Designing an antibody Fv against an acidic helix

An acidic helix is an awkward surface to cover: its carboxylates need water or polar partners, and few nonpolar side chains lie between them. Such a helix, with arginines nearby, formed the site on this target, phenylalanine--tRNA ligase subunit alpha from Mycolicibacterium anyangense (possibly a single domain of it). Every structure and binding verdict here came from prediction, and none from measurement.

Target sequence: MNLTAQENSLIDQSHPAALERMDAAALKDLQGQLRRARDKNFSQLRRQGAARVEAEGARGAAQPANEKRGEKVEVFDEALARVQERLDAIAD

Starting Fv: VH: QVQLVESGGGVVQPGRSLRLSCAASGFTLSYGSIHWVRQAPGKGLEWVALIRFNADETYYADSVKGRFTISRDNSKNTVYLQVNTLRAEDTALYYCARMVVSDFGGVIVYSVYWGQGTLVTVSS VL: QSVLTQPPSVSAAPGQMVTISCSGSSSNSRRLRFSWYQHLPGTAPKLLIYDNNKRASGIPDRFSGSKSGTSVTLGITGLQTGDEADYYCGTRRSYLGPEVFGGGTKLTVL

Predicted complex (target, then binder):
Amino acid sequence: MNLTAQENSLIDQSHPAALERMDAAALKDLQGQLRRARDKNFSQLRRQGAARVEAEGARGAAQPANEKRGEKVEVFDEALARVQERLDAIAD
Amino acid sequence: QVQLVESGGGVVQPGRSLRLSCAASGFTLSYGSIHWVRQAPGKGLEWVALIRFNADETYYADSVKGRFTISRDNSKNTVYLQVNTLRAEDTALYYCARMVVSDFGGVIVYSVYWGQGTLVTVSS
Amino acid sequence: QSVLTQPPSVSAAPGQMVTISCSGSSSNSRRLRFSWYQHLPGTAPKLLIYDNNKRASGIPDRFSGSKSGTSVTLGITGLQTGDEADYYCGTRRSYLGPEVFGGGTKLTVL
């Protein structure tokens, strides 16, 4: 799995030390950027993998679906979870 | 299908070392985390250590810090737990567990996959 | 260092309901995310509940979780003999981070 320079920068900003220095507005801005990057990678994966053809007929179990989300999508989902953890901590 | 198979347990004397392995299949060591959780005879579950793959971060329980080291070999899709300076209280069934978090339209989904464990017995 | 306290055992008859409590005592408890695990003898543990009240994939709705302050409760309705197991609460600050387990509760279905 290879991340672009922009993708690496977003992931680096999502590590705990960086997140601790952000206020709620900065966290929500990062969340939006991460979601857009994740969605861009997911859309490219769907187009390449013929997502229409294999969405339901090929399988129904969670594991094959997770395997087709791609490593980049999963890395971005992890980063999104870290941002949400931090937003939840601030709201308390 | 995600599978985890632990190995490397055995009977050893106090002060000795073992290398536990957690061989993974069905995923790559590029996201999520692998945790080691142990259960001593007649006792409950105890979290021991983790490696988080994306940031290559490691964490250890106070009871094992400085004695246990977690590492990985991506070419073998395997996580290792080096258990040094073993004590009687380290006798346990050692599980590895994979933890994954996903975001489906703003809904967080958390998944945990376990191996069947490998037994370490520290006996004089 | 957090300590999670669970009753050592609970029991109920098939078809009935049981609750299992899990109490923390740490001042950091407000940010804690609680999970519940089922551990059947001879098998690996199984995640039932995460984020205090969310069921893991494939877990039937007769299992439920709730949180009030530093305490959480696992509820099991319509008890079946196959529910006889050890149940552990666990707490963590982050989804992929360190966890602290409770001492476990043995459920006997009579």
């Amino acid at each position: 799995m290879n991340l672009t320079a922009q993708e690496n920068s977003l992931i680096d900003q999502s590590h705990p030390a960086a997140l601790e220095r952000m206020d709620a507005a900065a966290l929500k801005d990062l969340q939006g950027q991460l979601r857009r990057a994740r969605d861009k990678n997911f859309s490219q994966l769907r187009r390449q993998g013929a997502a229409r053809v294999e969405a339901e007929g090929a399988r129904g179990a969670a594991q094959p679906a997770n395997e087709k989300r791609g490593e980049k999508v999963e890395v971005f989902d992890e980063a999104l979870a870290r941002v949400q953890e931090r937003l939840d901590a601030i709201a308390d | 299908q995600v599978q985890l198979v632990e190995s490397g347990g055995g009977v050893v004397q106090p002060g000795r070392s073992l290398r536990l392995s957690c061989a993974a299949s069905g995923f790559t060591l590029s996201y999520g985390s692998i945790h080691w959780v142990r259960q001593a005879p007649g006792k409950g579950l105890e979290w021991v250590a983790l490696i988080r793959f994306n940031a290559d971060e490691t964490y250890y329980a106070d009871s094992v810090k400085g004695r246990f080291t977690i590492s990985r070999d991506n070419s073998k899709n395997t996580v290792y737990l080096q258990v040094n300076t073993l004590r009687a209280e380290d006798t346990a069934l050692y599980y590895c567990a994979r933890m994954v978090v996903s975001d489906f339209g703003g809904v967080i989904v958390y998944s945990v996959y376990w191996g069947q464990g490998t037994l370490v017995t520290v006996s004089s | 260092q957090s300590v999670l306290t669970q009753p050592p055992s609970v029991s109920a008859a098939p078809g009935q309901m049981v609750t299992i409590s899990c109490s923390g005592s740490s001042s950091n408890s407000r940010r804690l995310r609680f999970s519940w695990y089922q551990h059947l003898p001879g098998t690996a543990p199984k995640l039932l509940i995460y984020d205090n009240n969310k069921r893991a994939s494939g877990i039937p709705d007769r299992f439920s979780g709730s949180k009030s302050g530093t305490s959480v409760t696992l509820g099991i309705t319509g008890l079946q003999t196959g529910d006889e197991a050890d149940y552990y609460c666990g707490t963590r600050r982050s989804y992929l981070g360190p966890e602290v387990f409770g001492g476990g509760t043995k459920l006997t279905v009579l």

Numbering ran sequentially along each chain. Initially, heavy-chain D103 in CDR-H3 formed a salt bridge with target R35, and light-chain R33 formed one with target D88. Heavy-chain Y31 lay against target E74, and light-chain Y95 against target A81 and E85. Each mutant was built from, and compared with, the best design so far, called the working design.

Mutant 1. The heavy-chain swaps N to K at position 54 and F to E at position 104 raised predicted affinity. In CDR-H2, lysine rested on target V75 as asparagine had. In CDR-H3, phenylalanine had lain against target R69, whereas glutamate found no lasting partner in the shifted pose. Lysine may have suited the acidic surroundings, but neither swap was tested alone. Both were carried forward.

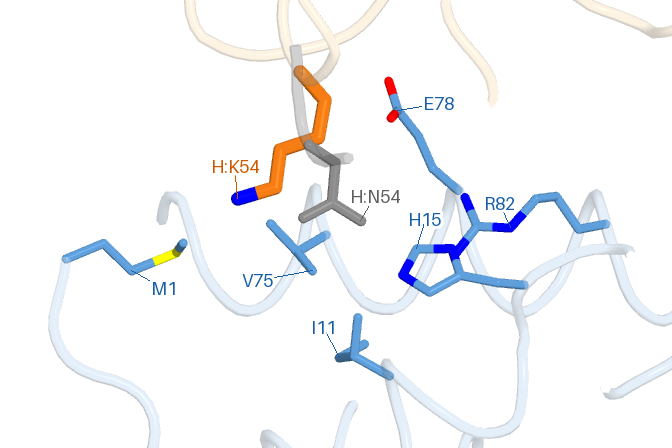
Heavy-chain N to K at position 54 near target V75, E78 and R82, with the old side chain gray, the new one orange and target residues blue. Here and below, any dashes link polar atoms that lie close in one sampled model; the description keeps to bonds found in a majority of the models.

Mutant 2. With S to N at heavy-chain position 30 and S to R at light-chain position 57, the modelled interaction stayed about the same. The heavy-chain serine had grazed target E74, and asparagine made no stable contact. The light-chain position was off the interface throughout. The pose shifted and heavy-chain K54 left target V75, suggesting that this contact mattered little. Neither swap was kept.

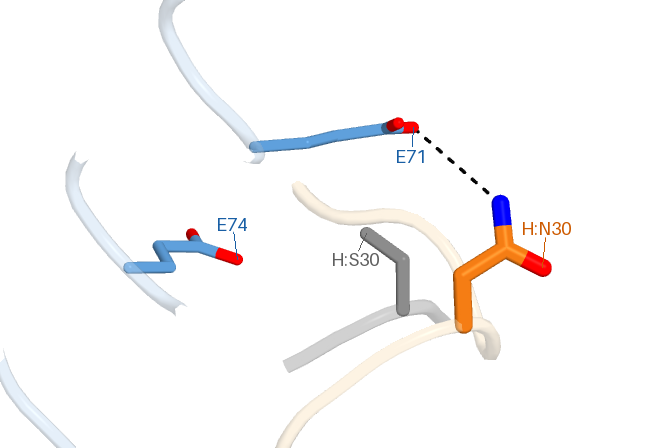
Heavy-chain S to N at position 30, with target E71 and E74.

Mutant 3. Swapping R to E at light-chain position 93 made the Fv more likely to bind, by the model. This CDR-L3 arginine had no regular partner, and glutamate only brushed target E85. As the pose adjusted, however, light-chain Y95 gained packing against target Q84 and a hydrogen bond to D88. The benefit was probably indirect, since an added acid hardly complemented this helix. The swap entered the working design.

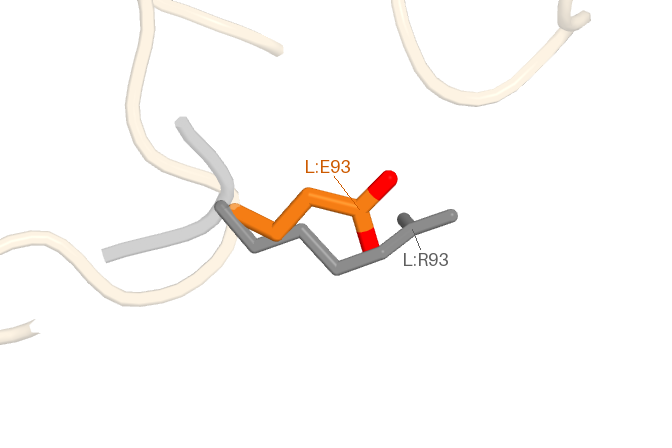
Light-chain R to E at position 93, with no target residue near enough to draw.

Mutant 4. After S to K at light-chain position 94, predicted affinity fell sharply. Serine had lightly touched target E85, but lysine formed no salt bridge there. The Fv shifted, losing the backbone hydrogen bond between heavy-chain D103 and target R38, while heavy-chain I108 and light-chain L96 both left target A81. Those losses plausibly outweighed any attraction to the acidic surface, and the swap was dropped.

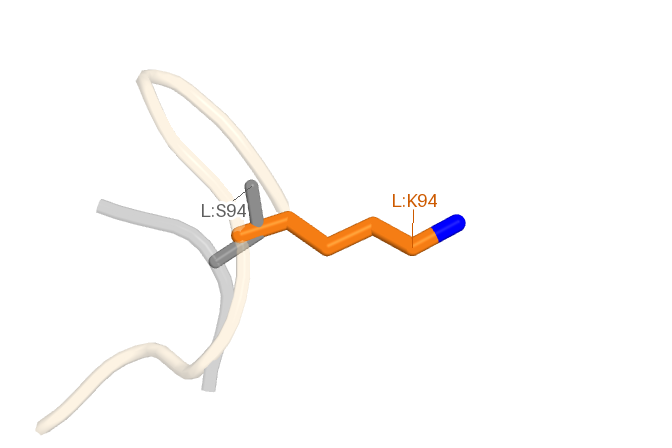
Light-chain S to K at position 94, with the old binder laid onto the new pose and no target residue within drawing range.

Mutant 5. Two heavy-chain swaps, Y to K at position 31 and D to L at position 103, left the modelled interaction far weaker. Aspartate had formed salt bridges with target R35 and R38, which leucine could not do. The Fv took a different pose, with leucine against target R86 and A89. Where tyrosine had covered target E71 and E74, lysine instead hydrogen-bonded to the backbone of A89. Both were discarded.

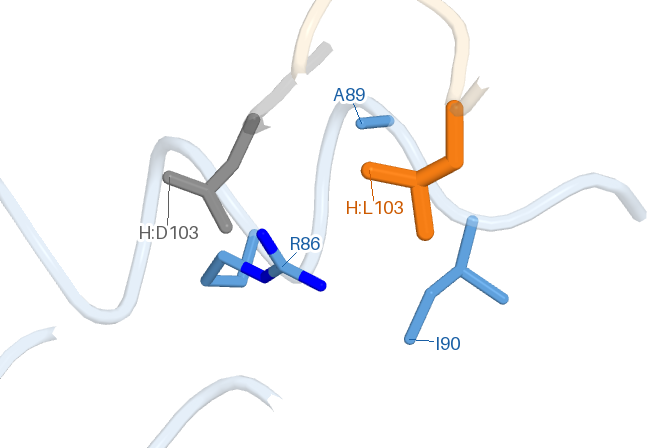
Heavy-chain D to L at position 103 near target R86, A89 and I90, with the old binder laid onto the new pose.

Mutant 6. Pairing Y to F at heavy-chain position 31 with V to R at heavy-chain position 107 lowered predicted affinity. Phenylalanine extended tyrosine's packing from target E71 and E74 to V75 and E78, while position 107 engaged the target in neither form. The pose moved, taking heavy-chain K54 off target V75 and light-chain R31 off target D92. These mixed changes gave no clear explanation, and the working design stood.

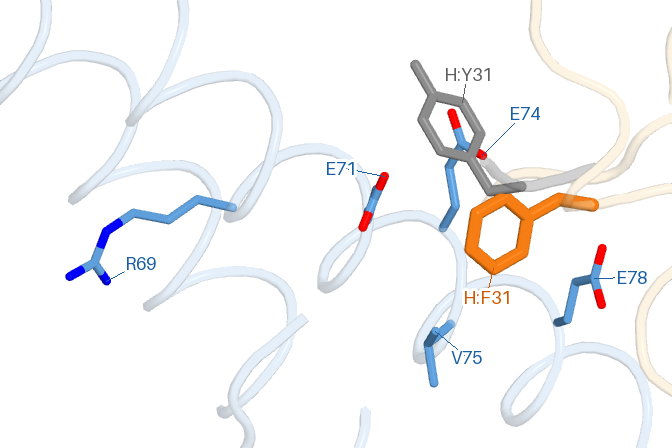
Heavy-chain Y to F at position 31, with target E71, E74, V75 and E78.

Mutant 7. The heavy-chain swaps Y to I at position 31 and G to F at position 105 made binding far less likely, by the model. No reliable pose emerged, so the new contacts were unknown. Glycine had sat just within reach of target R35, where a bulky ring might have crowded the interface or distorted CDR-H3. Neither swap was retained.

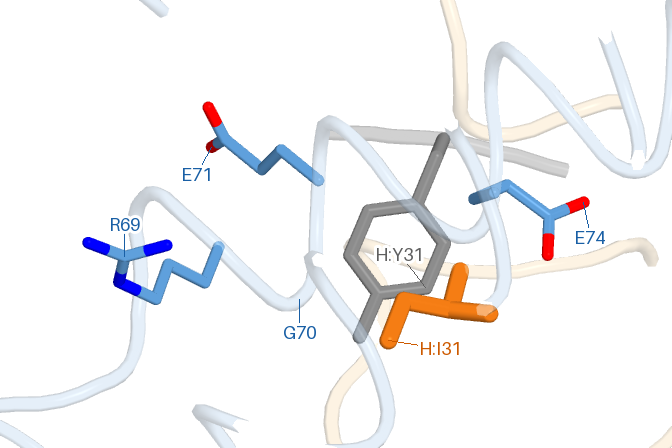
Heavy-chain Y to I at position 31, with target R69, G70, E71 and E74.

Mutant 8. With heavy-chain Y to F at position 31, R to K at position 52 and E to S at position 104, the modelled interaction got weaker. The ring at position 31 moved from target E71 and E74 to F42, L45, G70 and V73. Lysine preserved arginine's salt bridge to target E78, and position 104 remained unengaged. Reaching a more hydrophobic patch was apparently not enough, and all three were set aside.

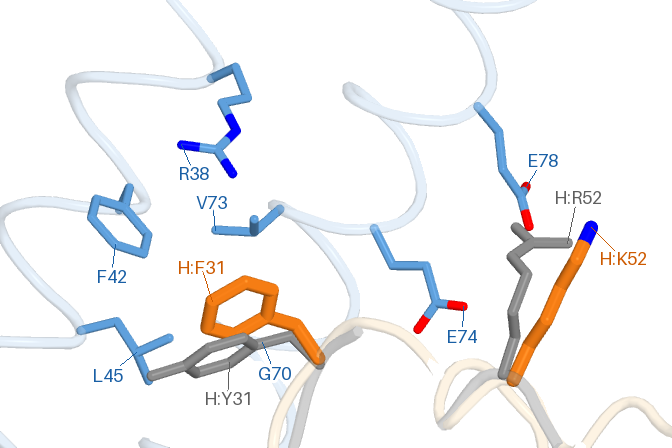
Heavy-chain Y to F at position 31 and R to K at position 52 near target F42, L45, V73 and E78, with the old binder laid onto the new pose.

Mutant 9. On its own, Y to K at heavy-chain position 31 left predicted affinity essentially unchanged. Lysine lost tyrosine's packing with target E71 but still lay against E74, which gained a backbone hydrogen bond from heavy-chain G32. The swap was not kept, but its neutrality pointed to the loss of heavy-chain D103 as the likely problem in mutant 5.

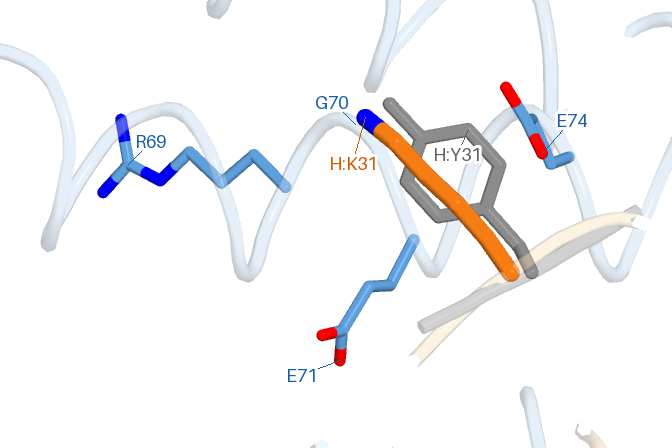
Heavy-chain Y to K at position 31, with target R69, G70, E71 and E74.

Mutant 10. A lone swap of Y to I at heavy-chain position 31 left the Fv about as likely to bind, by the model. In a shifted pose, isoleucine reached target V75 and E78 as well as E71 and E74, so wider contact did not guarantee a gain. The working design stayed, and suspicion for mutant 7 fell on the phenylalanine at heavy-chain position 105.

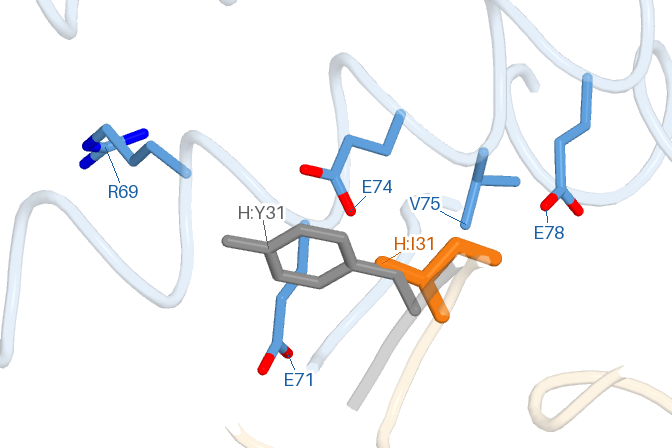
Heavy-chain Y to I at position 31, with target E71, E74, V75 and E78.

Mutant 11. Combining heavy-chain Y to F at position 31, R to Y at position 98 and Y to L at position 110 strengthened the modelled interaction. Phenylalanine added target V75 and E78 to tyrosine's contacts, and heavy-chain I108 settled onto target L80 as the pose shifted. Both changes had also appeared in mutant 6, which fared worse. Positions 98 and 110 had no persistent target contact before or after, but may have helped by reshaping CDR-H3. All three were carried forward.

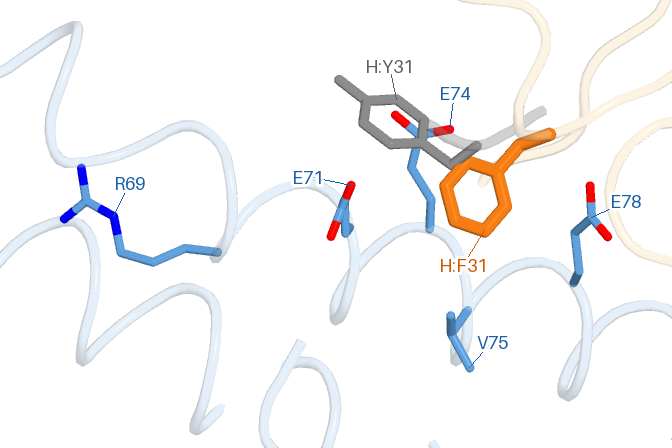
Heavy-chain Y to F at position 31, with target R69, E71, E74, V75 and E78.

Mutant 12. When heavy-chain F to K at position 31 and G to Y at position 32 joined light-chain Y to R at position 95, predicted affinity fell steeply. The complex could not be placed with confidence. Previously, phenylalanine had spanned target E71 to E78, glycine had made a backbone hydrogen bond to E78, and the light-chain tyrosine had covered A81 and E85. Disturbing any of these could have been responsible. None of the swaps was kept.

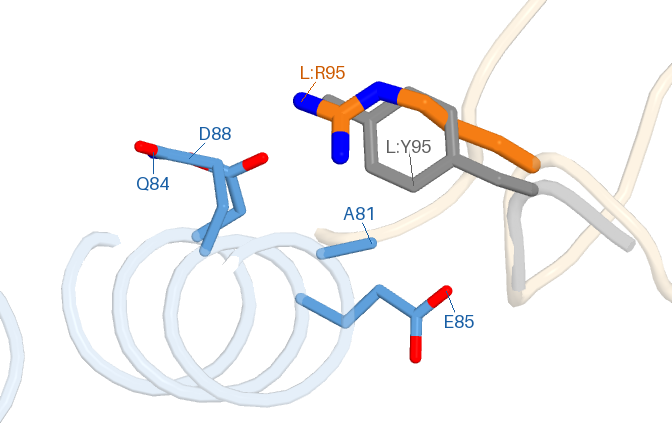
Light-chain Y to R at position 95 near target A81, Q84, E85 and D88, with the mutant laid onto the earlier pose.

Mutant 13. Swapping F to H at heavy-chain position 31 and L to V at light-chain position 96 made the Fv much less likely to bind, by the model. Histidine hydrogen-bonded to target E74 and reached E67, but gave up V75 and E78. Leucine had pressed against target E78, whereas the shorter valine only skimmed E74 and E78. Looser packing around that glutamate was a plausible cause, and both swaps were dropped.

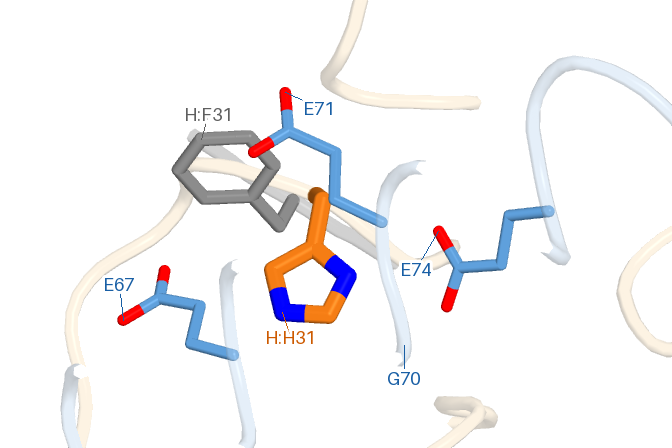
Heavy-chain F to H at position 31 near target E67, G70, E71 and E74, with the old binder laid onto the new pose.

Mutant 14. After heavy-chain F to Y at position 31 and M to R at position 99, the modelled interaction became much weaker. Of phenylalanine's partners, tyrosine kept only target E74. Position 99 made no sustained contact either way, though a charge at the base of CDR-H3 might have unsettled the loop. The two effects could not be separated, and the working design remained.

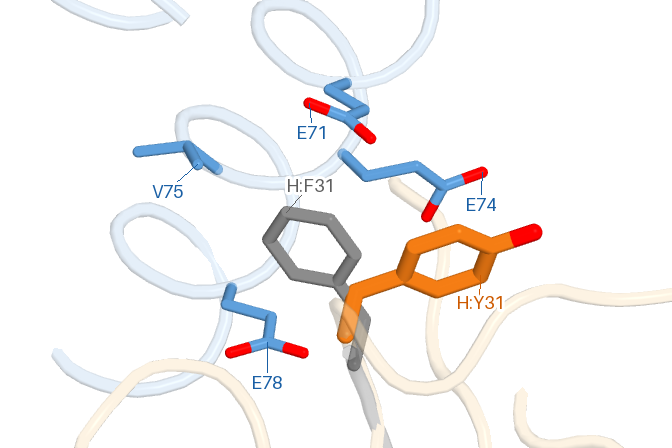
Heavy-chain F to Y at position 31, with target E71, E74, V75 and E78.

Mutant 15. With I to V at heavy-chain position 108 and R to Q at light-chain position 33, predicted affinity fell a long way. No trustworthy pose was found. Isoleucine had covered target L80, A81 and Q84, while arginine had lain along target E85 and paired with D88. Trimming the former and neutralizing the latter presumably weakened one or both anchors. Neither was adopted.

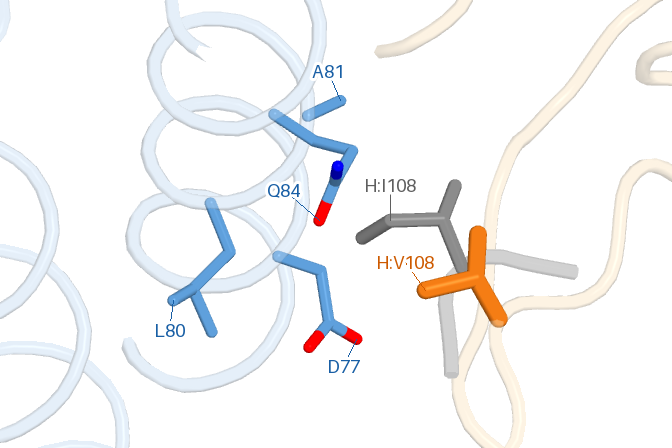
Heavy-chain I to V at position 108 near target D77, L80, A81 and Q84, with the mutant laid onto the earlier pose.

The best design was mutant 11, which had a confidently predicted interface and was far more likely to bind than the start, by the model. It carried heavy-chain F31, K54, Y98, E104 and L110, together with light-chain E93.

Final Fv: VH: QVQLVESGGGVVQPGRSLRLSCAASGFTLSFGSIHWVRQAPGKGLEWVALIRFKADETYYADSVKGRFTISRDNSKNTVYLQVNTLRAEDTALYYCAYMVVSDEGGVIVLSVYWGQGTLVTVSS VL: QSVLTQPPSVSAAPGQMVTISCSGSSSNSRRLRFSWYQHLPGTAPKLLIYDNNKRASGIPDRFSGSKSGTSVTLGITGLQTGDEADYYCGTRESYLGPEVFGGGTKLTVL

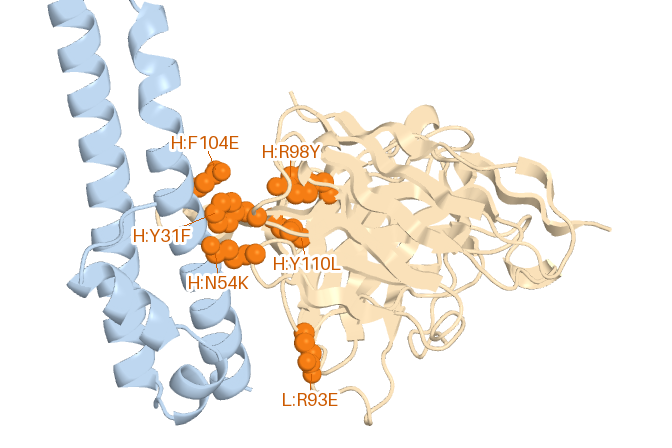
The final complex, with the target pale blue, the binder pale orange and side chains that differ from the start as orange spheres.

Overall, the predictions favored nonpolar packing along the helix, flanked by specific charge pairs. The pairs called for an acid at heavy-chain position 103, facing target R35, and an arginine at light-chain position 33, facing target D88. Between them, heavy-chain V101 and I108 and light-chain Y95 and L96 supplied aliphatic or aromatic cover from target E78 to E85, and heavy-chain G32 offered its backbone to target E78. Heavy-chain position 31 tolerated tyrosine, lysine or isoleucine in an earlier background, and held phenylalanine in the best combination.

The predictions argued against adding positive charge merely because the target was acidic, most clearly at light-chain position 94. They also disfavored mutants that removed either charge pair, shortened heavy-chain I108 or light-chain L96, or put large rings in place of heavy-chain G32 or G105, although those warnings came from combined swaps.